Target: a bacterial prepilin-type N-terminal cleavage/methylation domain-containing protein.

Target sequence: MLRALKNQKGFTFIESILTTLVLSIGLWGTMALFQNATSNVSTSNWQVIATQLANEKLENIIADKKFQGYNTIDSTNYPNETLSAPYQGLQRNVTITEVSPADFSTPEPYSGYKLITVEVVWSQEVGSLGSVNVSTLLTNYT

Starting minibinder sequence: SEEEELESLIEELESLSEGQAEHQEIGLARLQEVFDESGYKSPEYQELLEDFNEKSEEYKSSLISTAPQIVKIIHN

A model of the two together, with the target as the first chain:
């Protein structure tokens, strides 16, 4: 009885900590700004648009983990995308690596932590090239 | 004590997470405003984007420094 109660308290405490960790990591955003573009490209803020598209994909992957489980979150299930209208010329790529909890960077199979990175690249525009990367962490412990 | 250390780290992580979320929300809105006014070629937009990215990296670095300490304690 007492050990079962301690284990439940321990799981709840760990679950709360891991939820905070996921929320903290899942808000990463980086942008790469590349050179001047023609007037047609200059009417679109690709940096902001690309960030929103990356976040949308991350939210979908988070939902997939919730409904289908941690083990289904694998690169083979998220092939590279060439986006259609209104985002013609954009590519959206997903990288999934199971990583060490010591740095959340070094690959470590069976760690229970997956780093998910979504990259959105625009390079179809004349004289314009850029990308955005947005990352989140998924854990098998929640 | 280890329990006090863990609680302090969790509070720090929560503060970083809240700060990062606010930074991203406000920063993206501001980038859109400056883009609408002057386009992404403008020095104002370029400077704002560099500042946004620099602050984003600061949050990422702080989170990566803090979160592993918590995981070490809870897995120990």
């Amino acid at each position: 009885m007492l050990r079962a109660l301690k284990n439940q308290k321990g799981f709840t405490f760990i679950e709360s900590i891991l939820t905070t960790l996921v929320l903290s990591i899942g808000l990463w955003g980086t942008m790469a700004l590349f050179q001047n573009a023609t007037s047609n490209v200059s009417t679109s803020n690709w940096q902001v648009i690309a960030t929103q598209l990356a976040n949308e994909k991350l939210e979908n992957i988070i939902a997939d983990k919730k409904f289908q489980g941690y083990n289904t979150i694998d690169s083979t299930n998220y092939p590279n995308e060439t986006l259609s209208a209104p985002y013609q010329g954009l590519q959206r790529n997903v990288t999934i690596t199971e990583v060490s909890p010591a740095d959340f960077s070094t690959p470590e199979p069976y760690s229970g932590y997956k780093l998910i990175t979504v990259e959105v690249v625009w390079s179809q525009e004349v004289g314009s090239l850029g990308s955005v990367n947005v990352s989140t962490l998924l854990t098998n412990y929640t | 004590s280890e329990e006090e250390e863990l609680e302090s780290l969790i509070e720090e992580l929560e503060s970083l997470s809240e700060g990062q979320a606010e930074h991203q929300e406000i920063g993206l809105a501001r980038l859109q405003e400056v883009f609408d006014e002057s386009g992404y070629k403008s020095p104002e937009y370029q400077e704002l984007l560099e500042d946004f990215n620099e602050k984003s990296e600061e949050y990422k670095s702080s989170l990566i420094s803090t979160a592993p300490q918590i995981v070490k304690i809870i897995h120990n």

Nothing here was measured: every structure and every effect on binding is a computed prediction.

## Trial 1

The starting design, the first template, received N53K/K60V in its second helix. N53 had hydrogen-bonded to the backbone of target M31, and K60 had rested against target W28. The pair made predicted binding much weaker. The variant could not be placed reliably on the target. Losing a short hydrogen-bonding amide or a long chain beside the tryptophan could have been responsible.

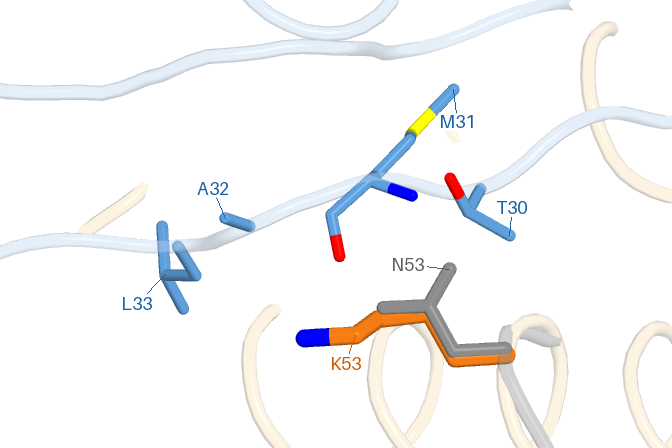
N53K near target T30 to L33, overlaid on the earlier pose, with the old side chain gray, the new one orange and target residues blue. Each close-up shows one of several predicted models, with close polar atoms joined by dashes; the text follows the consensus of the predictions, so the two can differ.

## Trial 2

F35Y/Y40Q changed two binder aromatics: F35, in the first helix, had lain along target S42 to N45, and loop residue Y40 had touched target S42. Predicted binding went down. No dependable binding geometry emerged, so the added hydroxyl at 35 and the lost ring at 40 could not be judged separately.

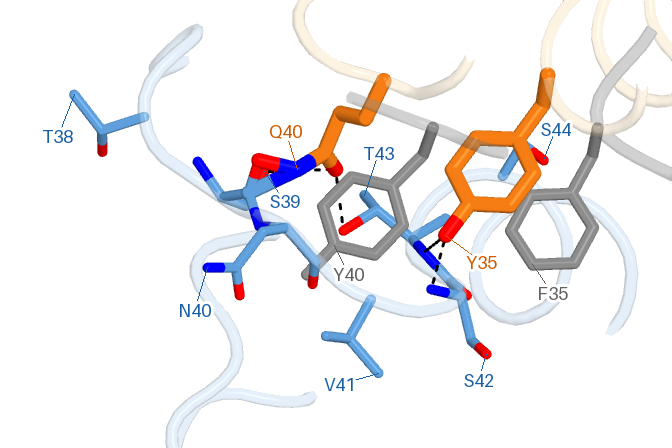
F35Y/Y40Q beside the target stretch from T38 to S44.

## Trial 3

I10F/Q32A altered the first helix, where I10 had met target I17 and Q32 had grazed target N45 and V48. Compared with the template, the variant was predicted to have reduced affinity. Its placement was uncertain. Phenylalanine may have crowded the target helix, or alanine may have removed a useful polar group.

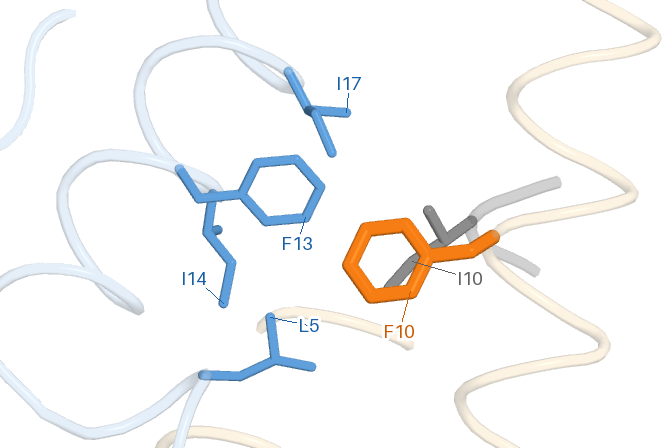
I10F with target L5, F13, I14 and I17.

## Trial 4

I74A shortened a side chain near the binder's C-terminus that had contacted target I14, I17 and L18. The computed effect on binding was about neutral. A74 reached only I17. Elsewhere, binder Y40 gained target Q35 and binder L63 gained target I25, while binder Q20 lost target W28. A large side chain at 74 seemed dispensable, but the template was left unchanged.

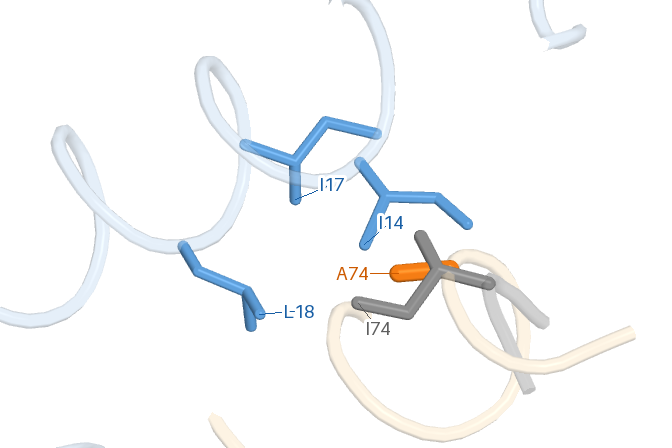
I74A facing target I14, I17 and L18.

## Trial 5

I10A/Y40D replaced the binder residues touching target I17 and S42, respectively. In this variant, predicted recognition of the target was improved, and it became the template.

A10 still touched I17, while D40 hydrogen-bonded to both the backbone and side chain of S42. Binder Q32 gained a hydrogen bond to target N45, binder E3 reached target L5, and binder I74 lost target I17. A short carboxylate is a good acceptor for serine and backbone donors, which plausibly anchored the loop, though alanine may have contributed too.

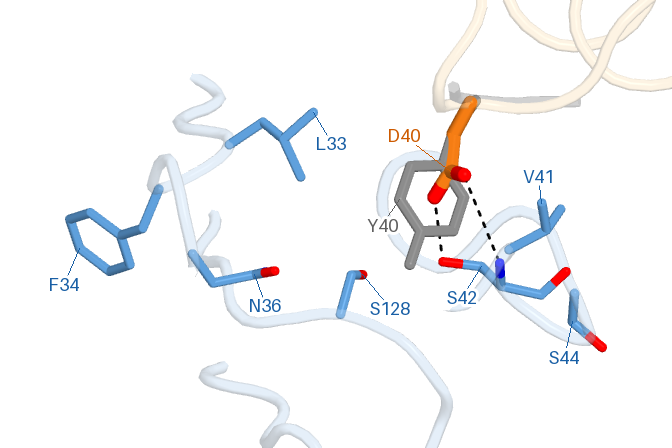
Y40D among target residues including V41, S42 and S44.

## Trial 6

K60M/I64T changed two second-helix residues that had both leaned on target W28. The pair greatly weakened the modelled interaction, leaving no trustworthy pose. Methionine removed a charge, and threonine put a smaller, polar group in place of isoleucine; either might have unsettled the surface facing the tryptophan.

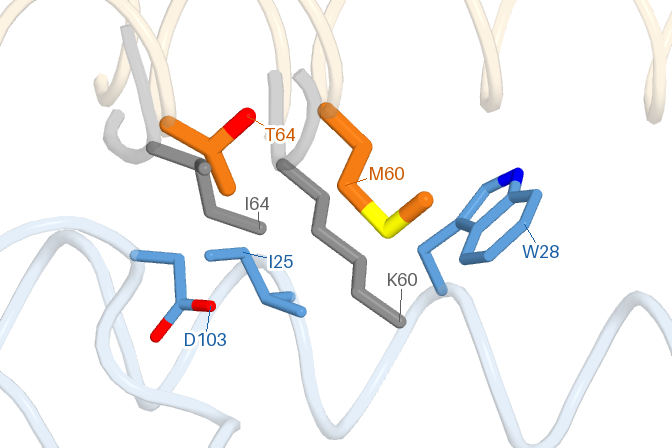
K60M/I64T near target I25, W28 and D103.

## Trial 7

N53Y/I64N replaced the binder's hydrogen-bond partner for the backbone of target M31 and a hydrophobic neighbor of target W28. It made predicted binding far weaker, and the complex was poorly defined. Both positions had now figured in earlier losses as well, consistent with a need for a compact polar residue at 53 or a nonpolar one at 64.

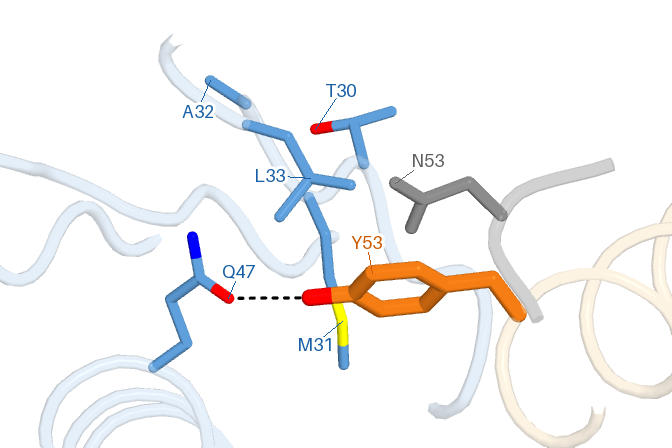
N53Y with target T30 to L33 and Q47.

## Trial 8

L28F/K60Q touched both helices. Binder L28 had sat against target M31 and T51, and K60 against target W28. Predicted binding dropped sharply, with no reliable arrangement of the two chains. A rigid ring may not have fitted the leucine's space, although the accompanying loss of lysine prevented a clear assignment.

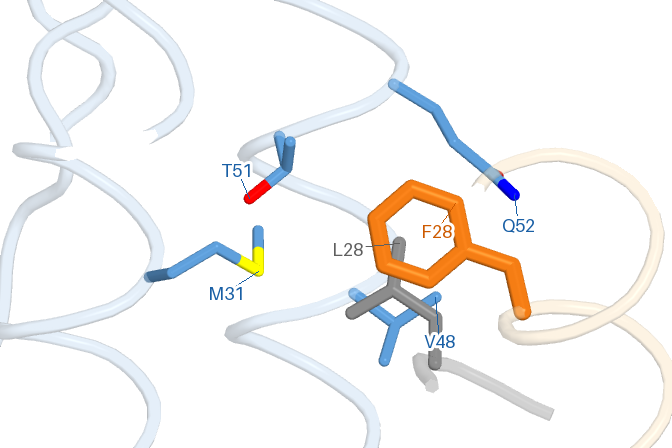
L28F amid target M31, V48, T51 and Q52.

## Trial 9

L49H changed a single second-helix residue that had been tucked against target M31, L33 and Q47. It was predicted to reduce affinity greatly relative to the template. The model gave no credible pose to inspect, but a flat, polar imidazole was probably a poor substitute for an aliphatic chain beside methionine and leucine.

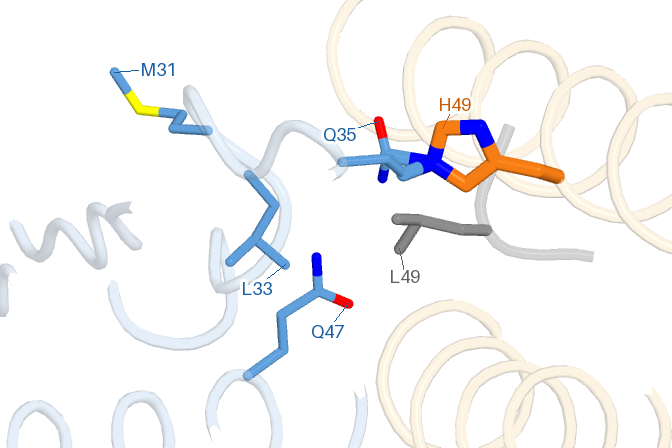
L49H with target M31, L33, Q35 and Q47.

## Trial 10

Y45R/V71R put two arginines into the second helix. Y45 had contacted and hydrogen-bonded to target N45 and Q47, and V71 had touched target P101 and Y113. The computed effect was strongly unfavorable for binding, and the binder's position became uncertain. Arginine can donate hydrogen bonds, but presumably could not reproduce the tyrosine's ring contacts, the valine's compact nonpolar fit, or both.

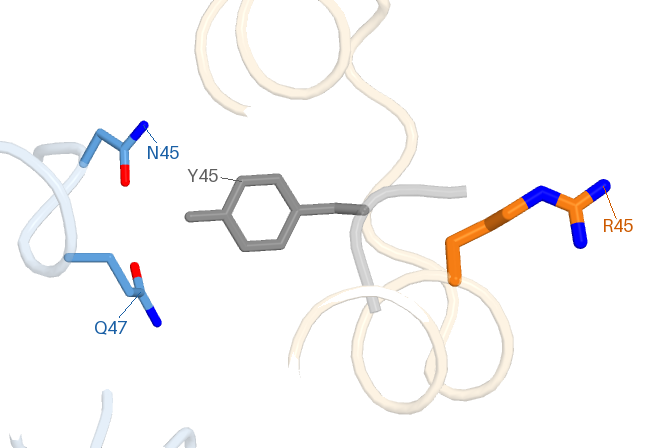
Y45R beside target N45 and Q47, overlaid on the earlier pose.

## Trial 11

L49Y returned to the binder leucine lying against target M31, L33 and Q47. Predicted recognition was much poorer than in the template, again without a settled pose. Since two different rings had each been costly alone, the site appeared to prefer an aliphatic shape.

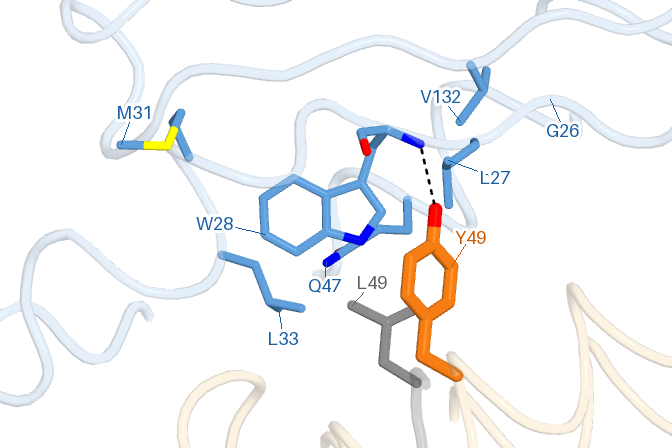
L49Y with nearby target residues including M31, L33 and Q47.

## Trial 12

E3I/P68V altered opposite ends of the binder. E3 had touched target L5 and formed a salt bridge with target K9; P68, within the second helix, had contacted target A102 and F104. The pair strengthened the predicted interaction and was carried forward.

I3 made no lasting target contact, whereas V68 kept both of proline's partners. Binder Q20 lost its packing with target L27, binder L28 lost target M31, and binder Q32 lost its hydrogen bond to target N45. These contacts did not explain the gain. Valine may have steadied the helix by restoring the backbone NH that proline lacks, but it was not tested alone.

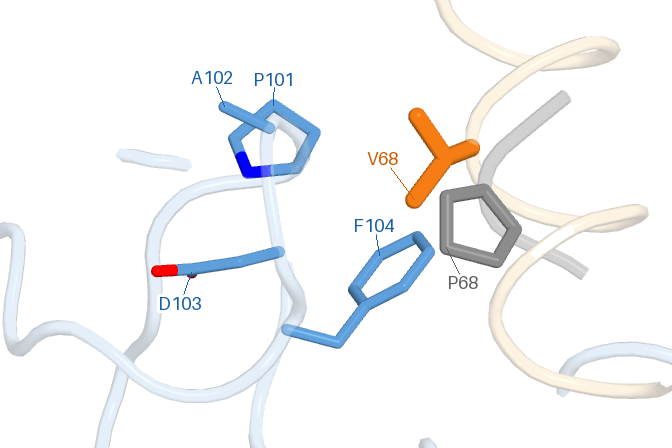
P68V against the target loop from P101 to F104.

## Trial 13

F52M changed a second-helix residue that had touched target M31 in the starting design but had no persistent target contact in the template. It made predicted binding stronger, and the variant became the template.

M52 had no persistent contact either. However, binder A10 picked up target I17, Q24 reached target T51, and Q32 regained its hydrogen bond to target N45. The benefit was probably indirect, with flexible methionine perhaps letting the helices settle better against the target.

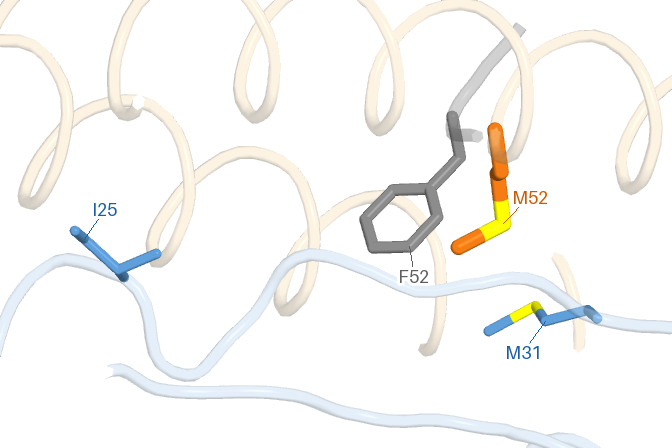
F52M near target I25 and M31.

## Trial 14

I26E introduced a charge at a first-helix position with no regular target partner. Predicted binding stayed about where it was. E26 also stayed clear of the target, which likely explained the tolerance. The backbone of binder D40 gained a hydrogen bond to target Q35, and binder K41 touched target V41, but the mutation was not kept.

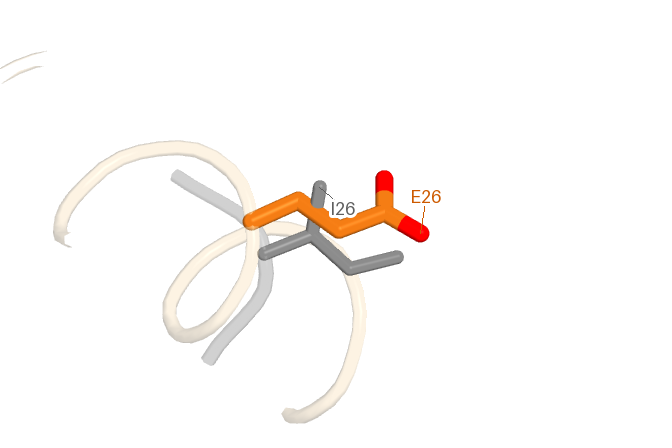
I26E, with no target residue close enough to be drawn.

## Trial 15

E14H/L49M replaced binder E14, which had only brushed target T20, and L49, whose contact had narrowed to target Q47. The pair was predicted to roughly preserve affinity and was not adopted.

H14 skimmed target S24, M49 spread across target M31, A32, L33 and Q47, and the backbone of binder D40 hydrogen-bonded to target Q35. Methionine's flexible, nonpolar chain apparently fitted where rings had not, though its wider reach brought no net gain in this pairing.

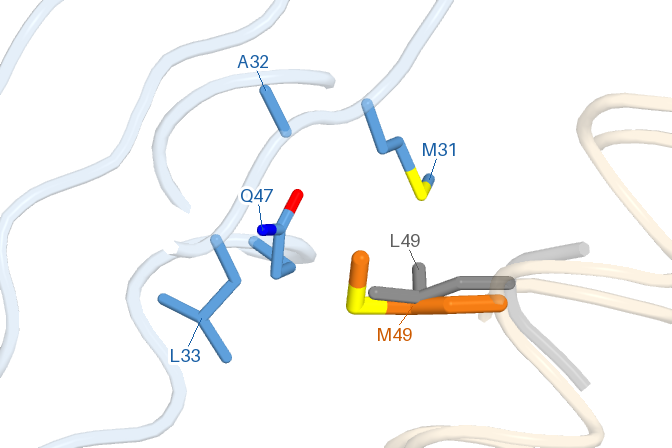
L49M alongside target M31, A32, L33 and Q47.

## Trial 16

L28V/K60I introduced two β-branched residues. Binder L28 had contacted target V48 and T51, while K60 no longer had a stable target partner. The computed effect on binding was unfavorable.

V28 touched target W28 and V48 but missed T51, and I60 met target G26. Binder Q24 also lost target T51, and binder Q32 lost its packing against target N45. The shorter valine may have loosened this patch, although every variant lacking K60 had also fared worse.

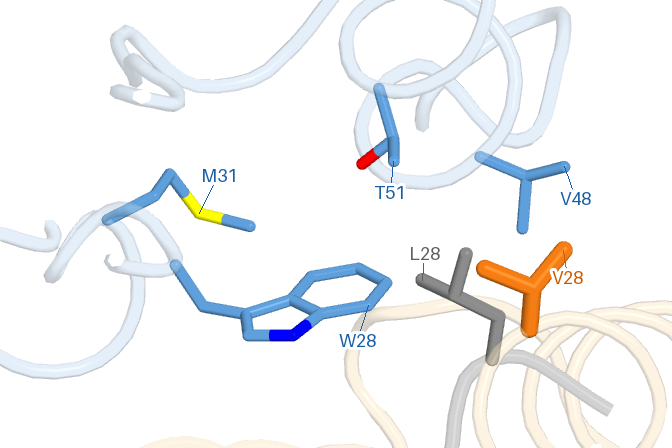
L28V with target W28, M31, V48 and T51.

## Trial 17

D40Y/V68P restored two starting residues. Binder D40 had hydrogen-bonded to target S42, and V68 had rested against target A102 and F104. Predicted recognition was far poorer than in the template, and no convincing pose remained. At least one of D40 and V68 therefore seemed important, presumably through loop anchoring or helix regularity.

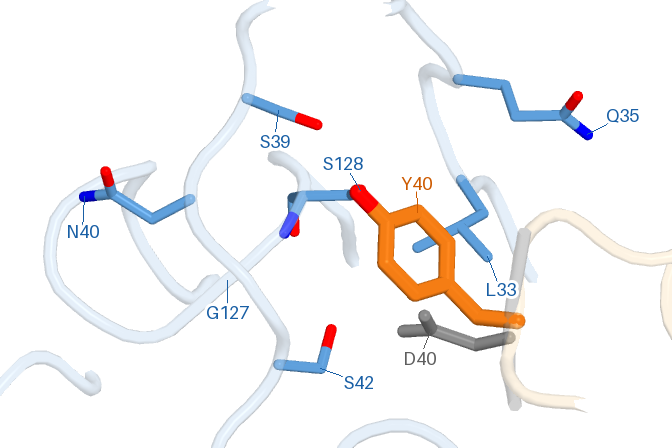
D40Y near target residues including S39, N40 and S42, overlaid on the earlier pose.

## What the predictions favor

The best design came from trial 13 and carried E3I/I10A/Y40D/F52M/P68V. It was predicted to bind far better than the starting design, with a confidently modelled interface.

Final sequence: SEIEELESLAEELESLSEGQAEHQEIGLARLQEVFDESGDKSPEYQELLEDMNEKSEEYKSSLISTAVQIVKIIHN

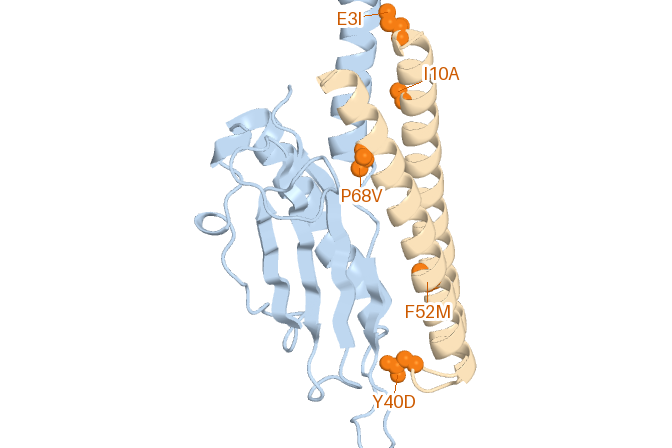
The final complex, with the target pale blue, the binder pale orange and side chains differing from the start shown as orange spheres.

The predictions favor nonpolar side chains over two target patches. Binder L6, A10, L13 and I70 covered target I17 and L21, with a small residue sufficing at 10. Binder I64, A67, V68 and V71 gathered around target F104, with V68 and V71 also reaching target A102, P101 and Y113.

The polar part of the target favored hydrogen-bonding partners: binder D40 for target S42, Q32 and Y45 for target N45, Q24 for target N55, and H75 for target Y113. Among these sat binder F35, against target S44 and N45, and L28, against target V48 and T51. Binder position 49, beside target Q47, suited leucine and tolerated methionine. At 52, methionine was preferred to phenylalanine despite making no steady contact, while positions 26 and 74 tolerated change.

The clearest things to avoid were histidine and tyrosine at binder position 49. On evidence from paired mutations only, the predictions also argue against replacing L28, N53 or K60, putting polar residues at 64, introducing arginines at 45 and 71, or restoring Y40 together with P68.